Engineer: The binder covers a surface of helix, strand and loop, mixing charged and hydrophobic side chains, on a TonB C-terminal domain-containing protein from Gammaproteobacteria.

The target is: MMKYSFAGLIGLFVISGCASTTTTAEYPNLPVTDNELAEAKWAELERFPARYPKQAVINSLEGCATVEYVITPDNQVQDISVVESTDTHFSAAAKDVVTNWKWSELPNNIVSEPVKTQTRFDFCMDKGNQACDTIEPEYSCPGEDIIYSRGMAR

The starting minibinder, our first baseline, is: MLILIYADFDDDDNPTFYYENEKGEEVVKKISELEELEEEEVDKLKDELERKKNIKKMGFKIQKARRDKDGNIAILMSQGGDYPQAVVSVKQ

This is the structural model for those sequences.
Amino acid sequence: MMKYSFAGLIGLFVISGCASTTTTAEYPNLPVTDNELAEAKWAELERFPARYPKQAVINSLEGCATVEYVITPDNQVQDISVVESTDTHFSAAAKDVVTNWKWSELPNNIVSEPVKTQTRFDFCMDKGNQACDTIEPEYSCPGEDIIYSRGMAR
Amino acid sequence: MLILIYADFDDDDNPTFYYENEKGEEVVKKISELEELEEEEVDKLKDELERKKNIKKMGFKIQKARRDKDGNIAILMSQGGDYPQAVVSVKQ
Repeated sequence: MMKYSFAGLIGLFVISGCASTTTTAEYPNLPVTDNELAEAKWAELERFPARYPKQAVINSLEGCATVEYVITPDNQVQDISVVESTDTHFSAAAKDVVTNWKWSELPNNIVSEPVKTQTRFDFCMDKGNQACDTIEPEYSCPGEDIIYSRGMAR
Repeated sequence: MLILIYADFDDDDNPTFYYENEKGEEVVKKISELEELEEEEVDKLKDELERKKNIKKMGFKIQKARRDKDGNIAILMSQGGDYPQAVVSVKQ
């Protein structure tokens, strides 16, 4: 029985235990692959927009949120987190819609290993004669992969 | 008498209408419990909403429209997929 092996392995298991406490992030070291979902291999995924938060509609509030997440080869979404948002209601809506996209309807192995990406959601109120995506926003969030959620006045 | 106050998704993602009774107490009804509009009525509603709110230009489609017994209309709308993006009401 080697005394050094057990002590060294116990130290590694403590580090592994700390990694286990990162159950909030399964892939903490993956860099963001920007615009991953804009590639043609993802064309079968319909990325419908987030729900406009009710309170934001009532107050005519506009803004954005960028979320990052990991896509696995079996199309699971892991480690979803907020990169930046102008309001917590927008980031909550963004996280919710990403989990509601029809990932399970896609073929497996579109990616061969886990990939982290991000998506920017812009929330704008339609003014009747212009689409939100033609109006220069007063807000800015990171990411070039932008999905627009349009709010309808009541 | 129930007065429709607002519409929202409940904790289980069900479209829900929130009413207030004469005592100021909350009463809730799910959109699934309301009477579905006839196809002709839905077509007229689409025309009205397009003129007043530009729903087609905004990318909204009516998924479901239902009426309560007081004539208020509940409208579930989407901007894609089967994922509803909005619940709105038209008061009578």

Analyst: Every structure and outcome here is computed rather than measured.

Engineer: What does N54L/Q85Y do to the binder?

Analyst: It brings a large predicted loss. Helical N54 has no steady target contact, while strand residue Q85 hydrogen-bonds to the target's P49 backbone. The variant has no reliable pose. Tyrosine may not fit where glutamine does, but either substitution could be responsible.

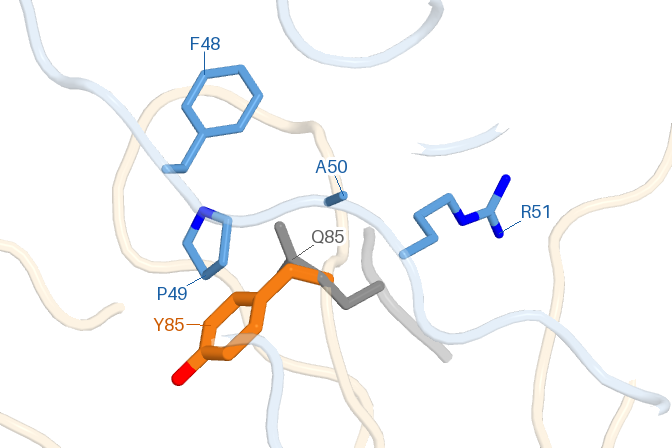
Q85Y near target P49 and A50, with the old side chain gray, the new one orange and target residues blue. These views use one predicted model apiece and draw its polar contacts as dashes; the discussion ignores those that don't recur across predictions.

Engineer: And N54D/F60N?

Analyst: Computed binding goes down sharply, with no dependable pose. The binder's F60 rests against target M152 from a strand, and small, polar asparagine probably suits that methionine poorly.

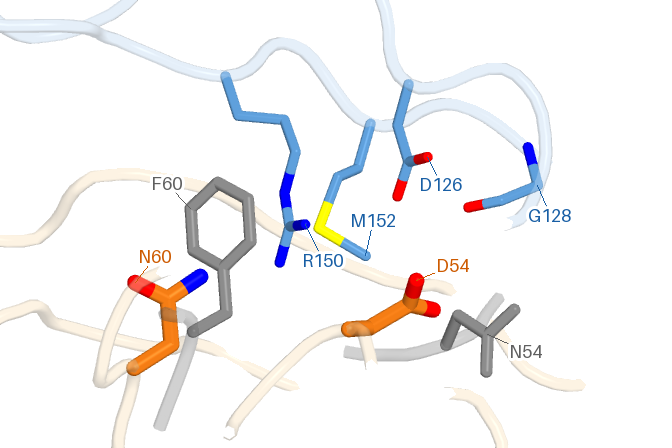
N54D/F60N with target D126, R150 and M152.

Engineer: What about M77L/Y83R?

Analyst: The predicted effect is strongly negative. In the baseline, M77 touches target M152, while loop residue Y83 lies against target F48, R51, V97 and N100 and hydrogen-bonds to D96. The variant cannot be placed confidently, perhaps because arginine replaces the ring with a positive charge near R51.

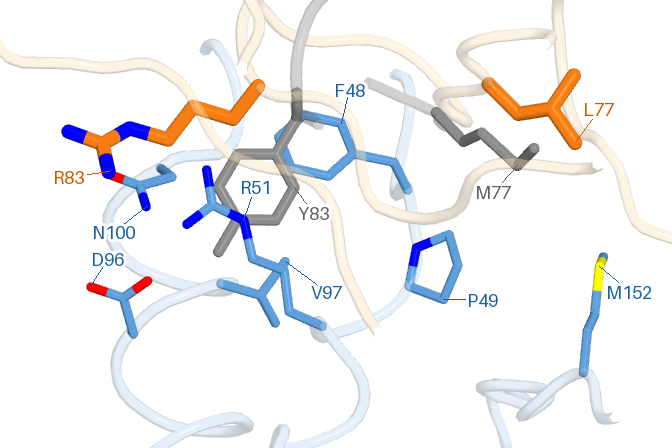
M77L/Y83R with target F48, R51, D96 and M152.

Engineer: How does F60W/M77V fare?

Analyst: Predicted affinity increases, making this the baseline. W60 keeps the contact with target M152, while V77, on another strand, gives it up. Binder F9 gains a backbone hydrogen bond to target K54, and binder D13 no longer sits near the like charge of target D96, though Y83 loses target R51. The larger ring may cover M152 better, but neither substitution is tested alone.

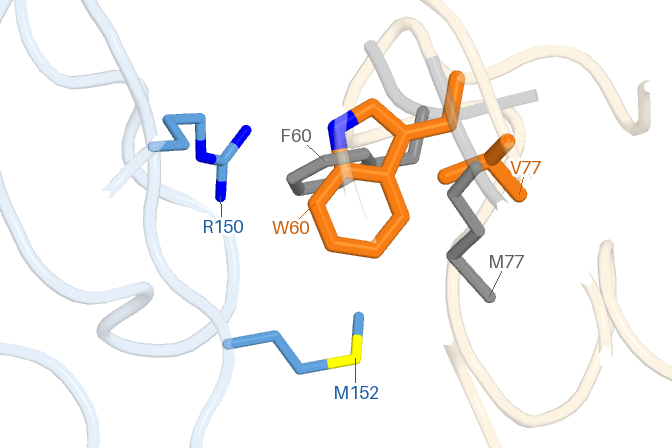
F60W/M77V beside target R150 and M152.

Engineer: From there, Y83A/Q85D?

Analyst: The modelled interaction gets much weaker, and no trustworthy pose emerges. Alanine cannot reproduce Y83's ring packing or its bond to target D96. Aspartate lacks the amide with which Q85 likely bonds to the backbone of target P49 and A50.

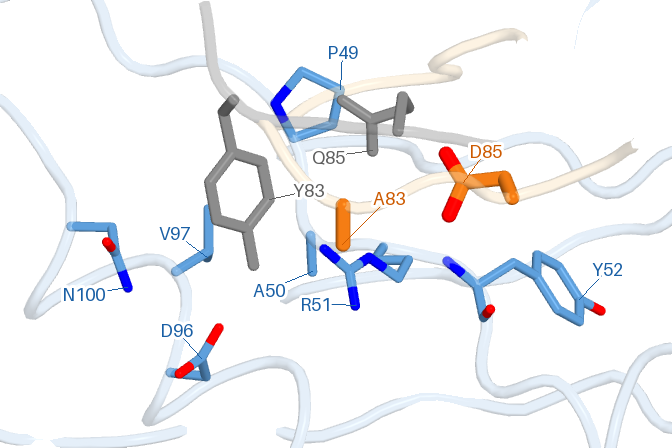
Y83A/Q85D laid onto the earlier pose, near target P49, A50 and D96.

Engineer: What happens with D11Q/P84K?

Analyst: Predicted affinity decreases steeply. Both sit in loops, where D11 forms a salt bridge with target K54 and P84 has a backbone hydrogen bond to target R51. The new pose is uncertain, but removing an acid and adding lysine plausibly suits this positive patch poorly.

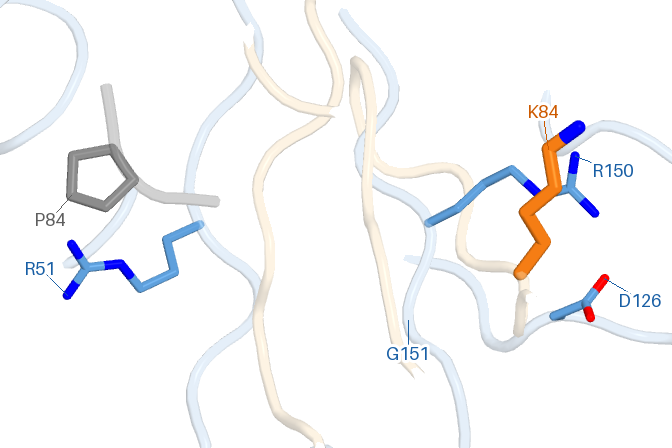
P84K laid onto the earlier pose, with target R51 and R150.

Engineer: And I5W/D10E?

Analyst: That is a predicted gain, and both loop substitutions are kept. I5 has no steady contact, whereas W5 lies against target R154, a common pairing for tryptophan. D10 only grazes target K54, and E10 has no lasting partner. Binder Y6 gains packing against target K54, V57 and I58. The added packing may outweigh the loss of binder F9's backbone bond and of salt bridges to target R154 and R51.

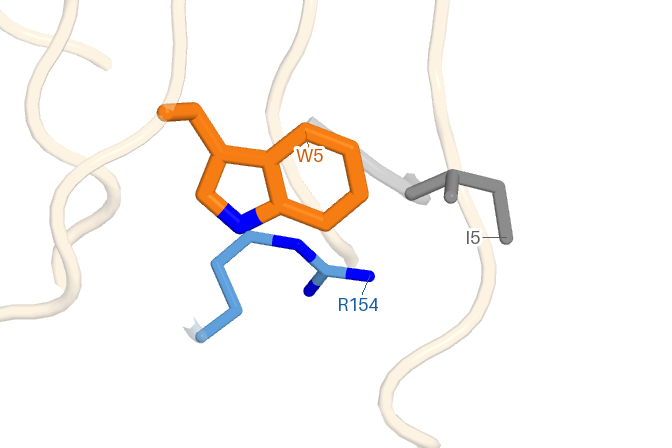
I5W beside target R154, with the old binder laid onto the new pose.

Engineer: What comes of Y6F/F9P?

Analyst: Computed binding goes far down, and the binder sits differently. Strand position 6 leaves target K54, V57 and I58 for R51, while P9 keeps F9's contact with R51 and adds target F48. Proline may reshape the loop, though the missing hydroxyl could matter too.

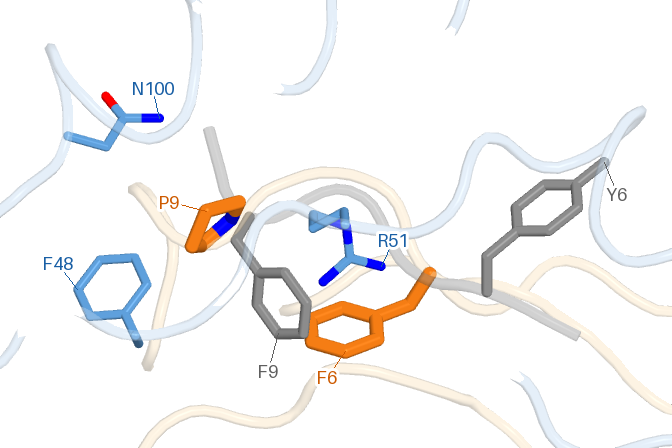
Y6F/F9P near target F48 and R51, with the old binder laid onto the new pose.

Engineer: How about Y6K/D8E?

Analyst: A large predicted loss follows, without a credible pose. Lysine would put a positive charge where Y6 meets target K54, V57 and I58, an unpromising match. Glutamate keeps the charge behind D8's salt bridge to K54 but changes its reach.

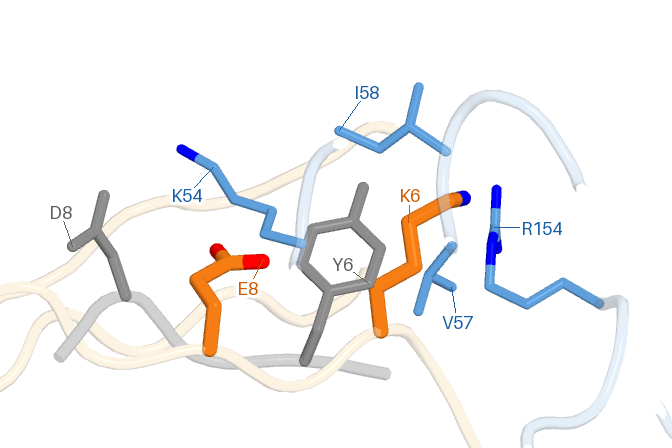
Y6K/D8E laid onto the earlier pose, near target K54, V57 and I58.

Engineer: And L4F/Y6F?

Analyst: The modelled interaction gets far weaker. Yet F4, on the first strand, keeps L4's contact with target M152 and adds V57, while F6 retains Y6's packing partners. Binder G81 loses a backbone hydrogen bond to target K102, but the contacts hardly explain so large a drop.

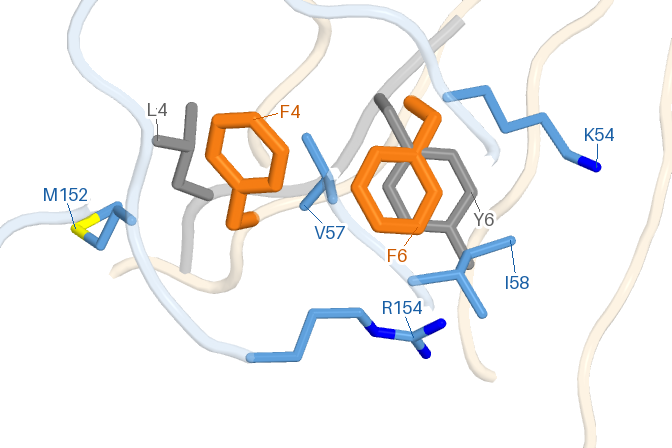
L4F/Y6F with target K54, V57, I58 and M152.

Engineer: What does F9W/K57R do?

Analyst: Computed binding goes up, and this becomes the baseline. On the binder's second helix, K57 only brushes target R150. R57 packs against target D126 and G128, forms a salt bridge with D126, hydrogen-bonds to G128's backbone and has a backbone bond to R150. Arginine's broad, charged tip seems well suited there, but W9, still against target R51, may contribute. Binder L4 also gains target V57 and R154, while W5 leaves R154 and binder D8 and Y18 lose polar links to target K54.

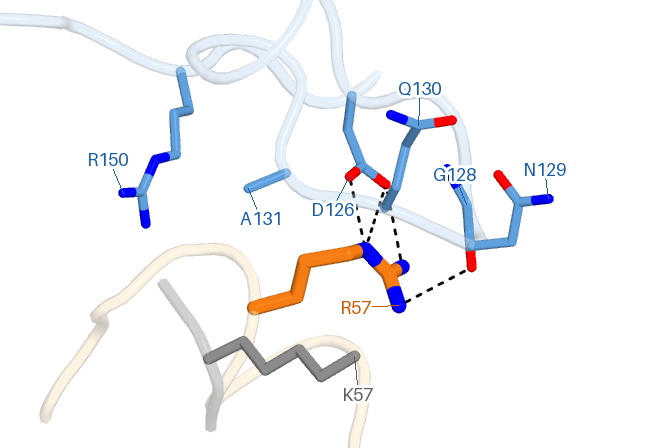
K57R with target D126, G128 and R150.

Engineer: From that baseline, A7S/Y83I?

Analyst: Predicted affinity decreases greatly. Of Y83's target partners, I83 keeps only F48, and S7 loses A7's faint touch on target K54. The pose shifts, forming contacts elsewhere but costing binder L4 its own. Hydrophobicity alone appears insufficient at 83.

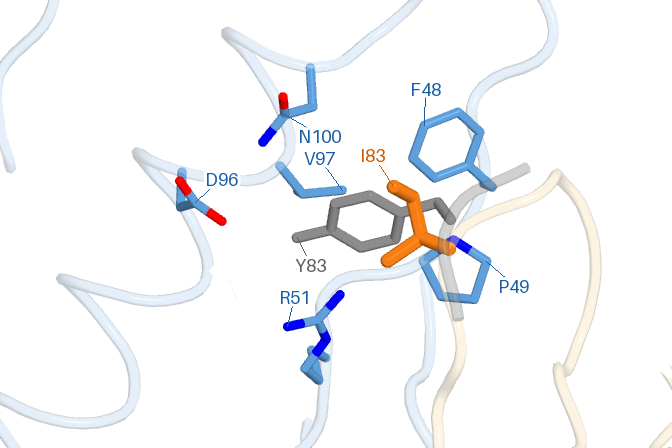
Y83I with target F48, R51, D96, V97 and N100.

Engineer: What about A7W/P84E?

Analyst: The predicted effect is heavily negative, leaving the pose unresolved. Tryptophan may crowd the strand where alanine skims target K54. Replacing proline may loosen the backbone that bonds to target R51, despite glutamate's complementary charge.

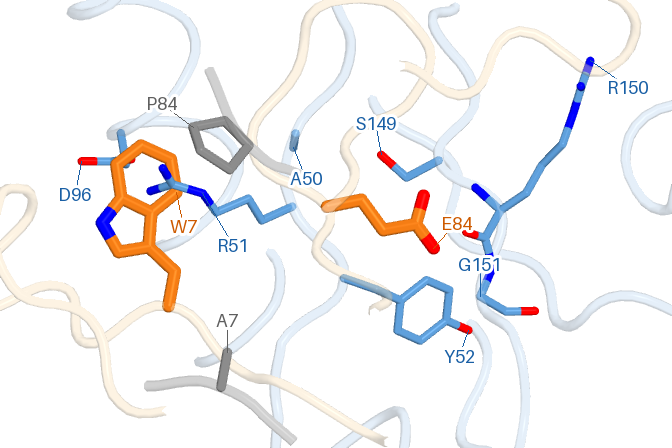
A7W/P84E laid onto the earlier pose, with target R51, Y52 and R150.

Engineer: And Y6E/Y18W?

Analyst: This gives a large predicted loss. E6 still touches target K54 and forms a salt bridge with R154, but abandons V57 and I58. Strand residue Y18 packs against K54 and has a backbone bond to R154, whereas W18 merely grazes K54. The new charge pair apparently cannot repay those losses.

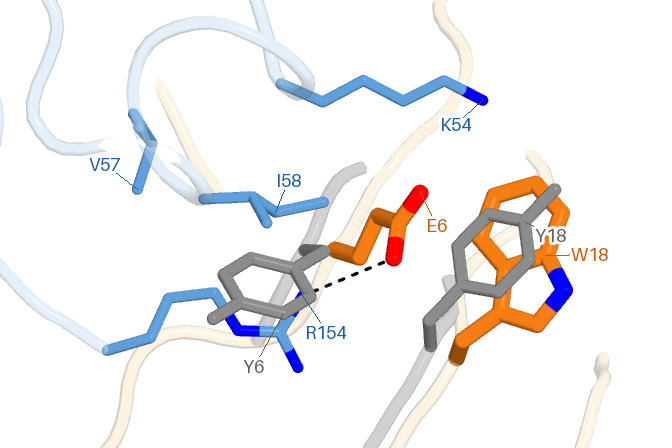
Y6E/Y18W with target K54, V57, I58 and R154.

Engineer: How does R57H/P84H fare?

Analyst: Computed binding goes down a long way, with no convincing placement. Histidine is shorter than arginine and mostly neutral, so it probably cannot keep the salt bridge to target D126. At 84, it removes proline's constraint beside target R51.

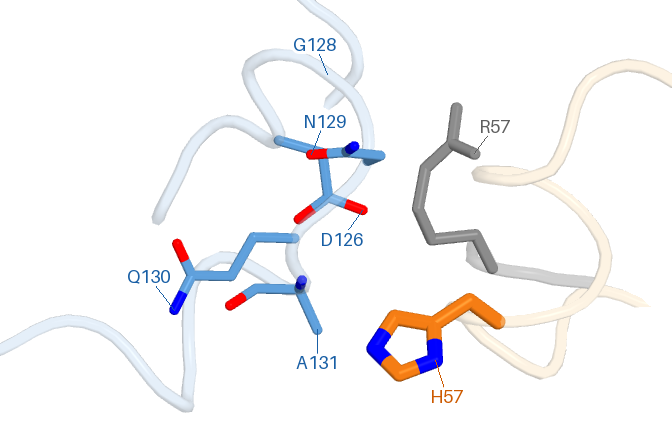
R57H near target D126 and G128.

Engineer: What happens with Y6E/P84Y?

Analyst: The modelled interaction weakens greatly, and the pose is unreliable. The variant removes both the ring covering target V57 and I58 and the proline bonded to target R51, and either could account for that.

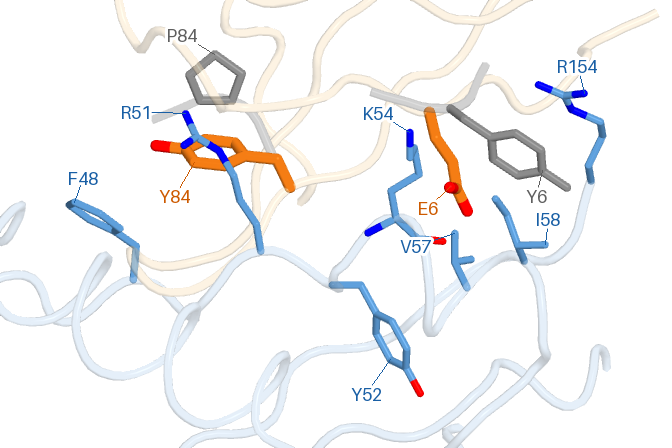
Y6E/P84Y laid onto the earlier pose, with target R51, V57 and I58.

Engineer: And D12A/Y18L?

Analyst: Predicted affinity decreases sharply. Alanine removes a loop charge close to target D96 and just brushes R51. However, L18 keeps neither of Y18's contacts with target K54 and R154, and binder L4 loses target V57 and M152. Any relief from repulsion seems outweighed.

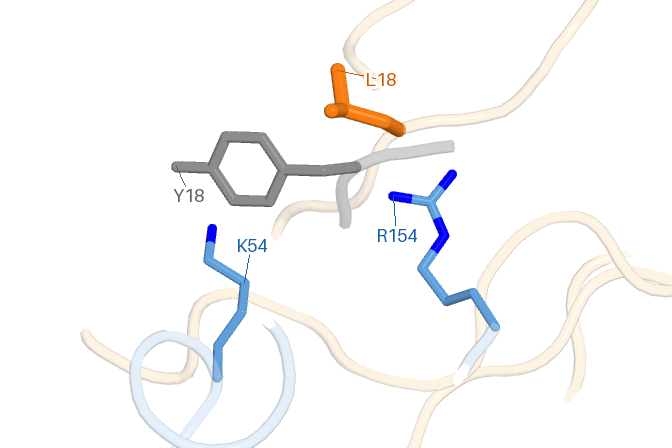
Y18L beside target K54 and R154.

Engineer: Which design is best overall?

Analyst: The one carrying I5W/F9W/D10E/K57R/F60W/M77V, a large predicted gain over the start, with a confidently modelled interface.

Its sequence is: MLILWYADWEDDDNPTFYYENEKGEEVVKKISELEELEEEEVDKLKDELERKKNIKRMGWKIQKARRDKDGNIAILVSQGGDYPQAVVSVKQ

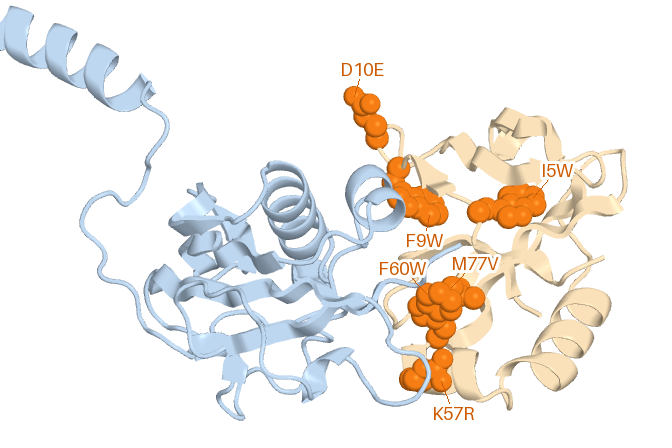
The final complex, with the target pale blue, the binder pale orange and side chains that differ from the start as orange spheres.

Engineer: So what does this target want from a binder?

Analyst: The predictions favor tyrosine at binder position 83, packing among target F48, R51, V97 and N100 while bonding to D96. Nearby, P84 makes a backbone bond to target R51, and Q85 bonds to target P49. They also favor the binder's L4, Y6 and Y18 across target K54, V57, I58 and R154, an aromatic ring at 9 against target R51, M58 and W60 over target M152, and arginine at 57 facing target D126.

They disfavor replacing those tyrosines, even with other aromatics, replacing P84 or Q85, shrinking position 60 to a polar residue, and trading hydrophobic cover for charge. Because the substitutions come in pairs, each single-position preference remains an inference.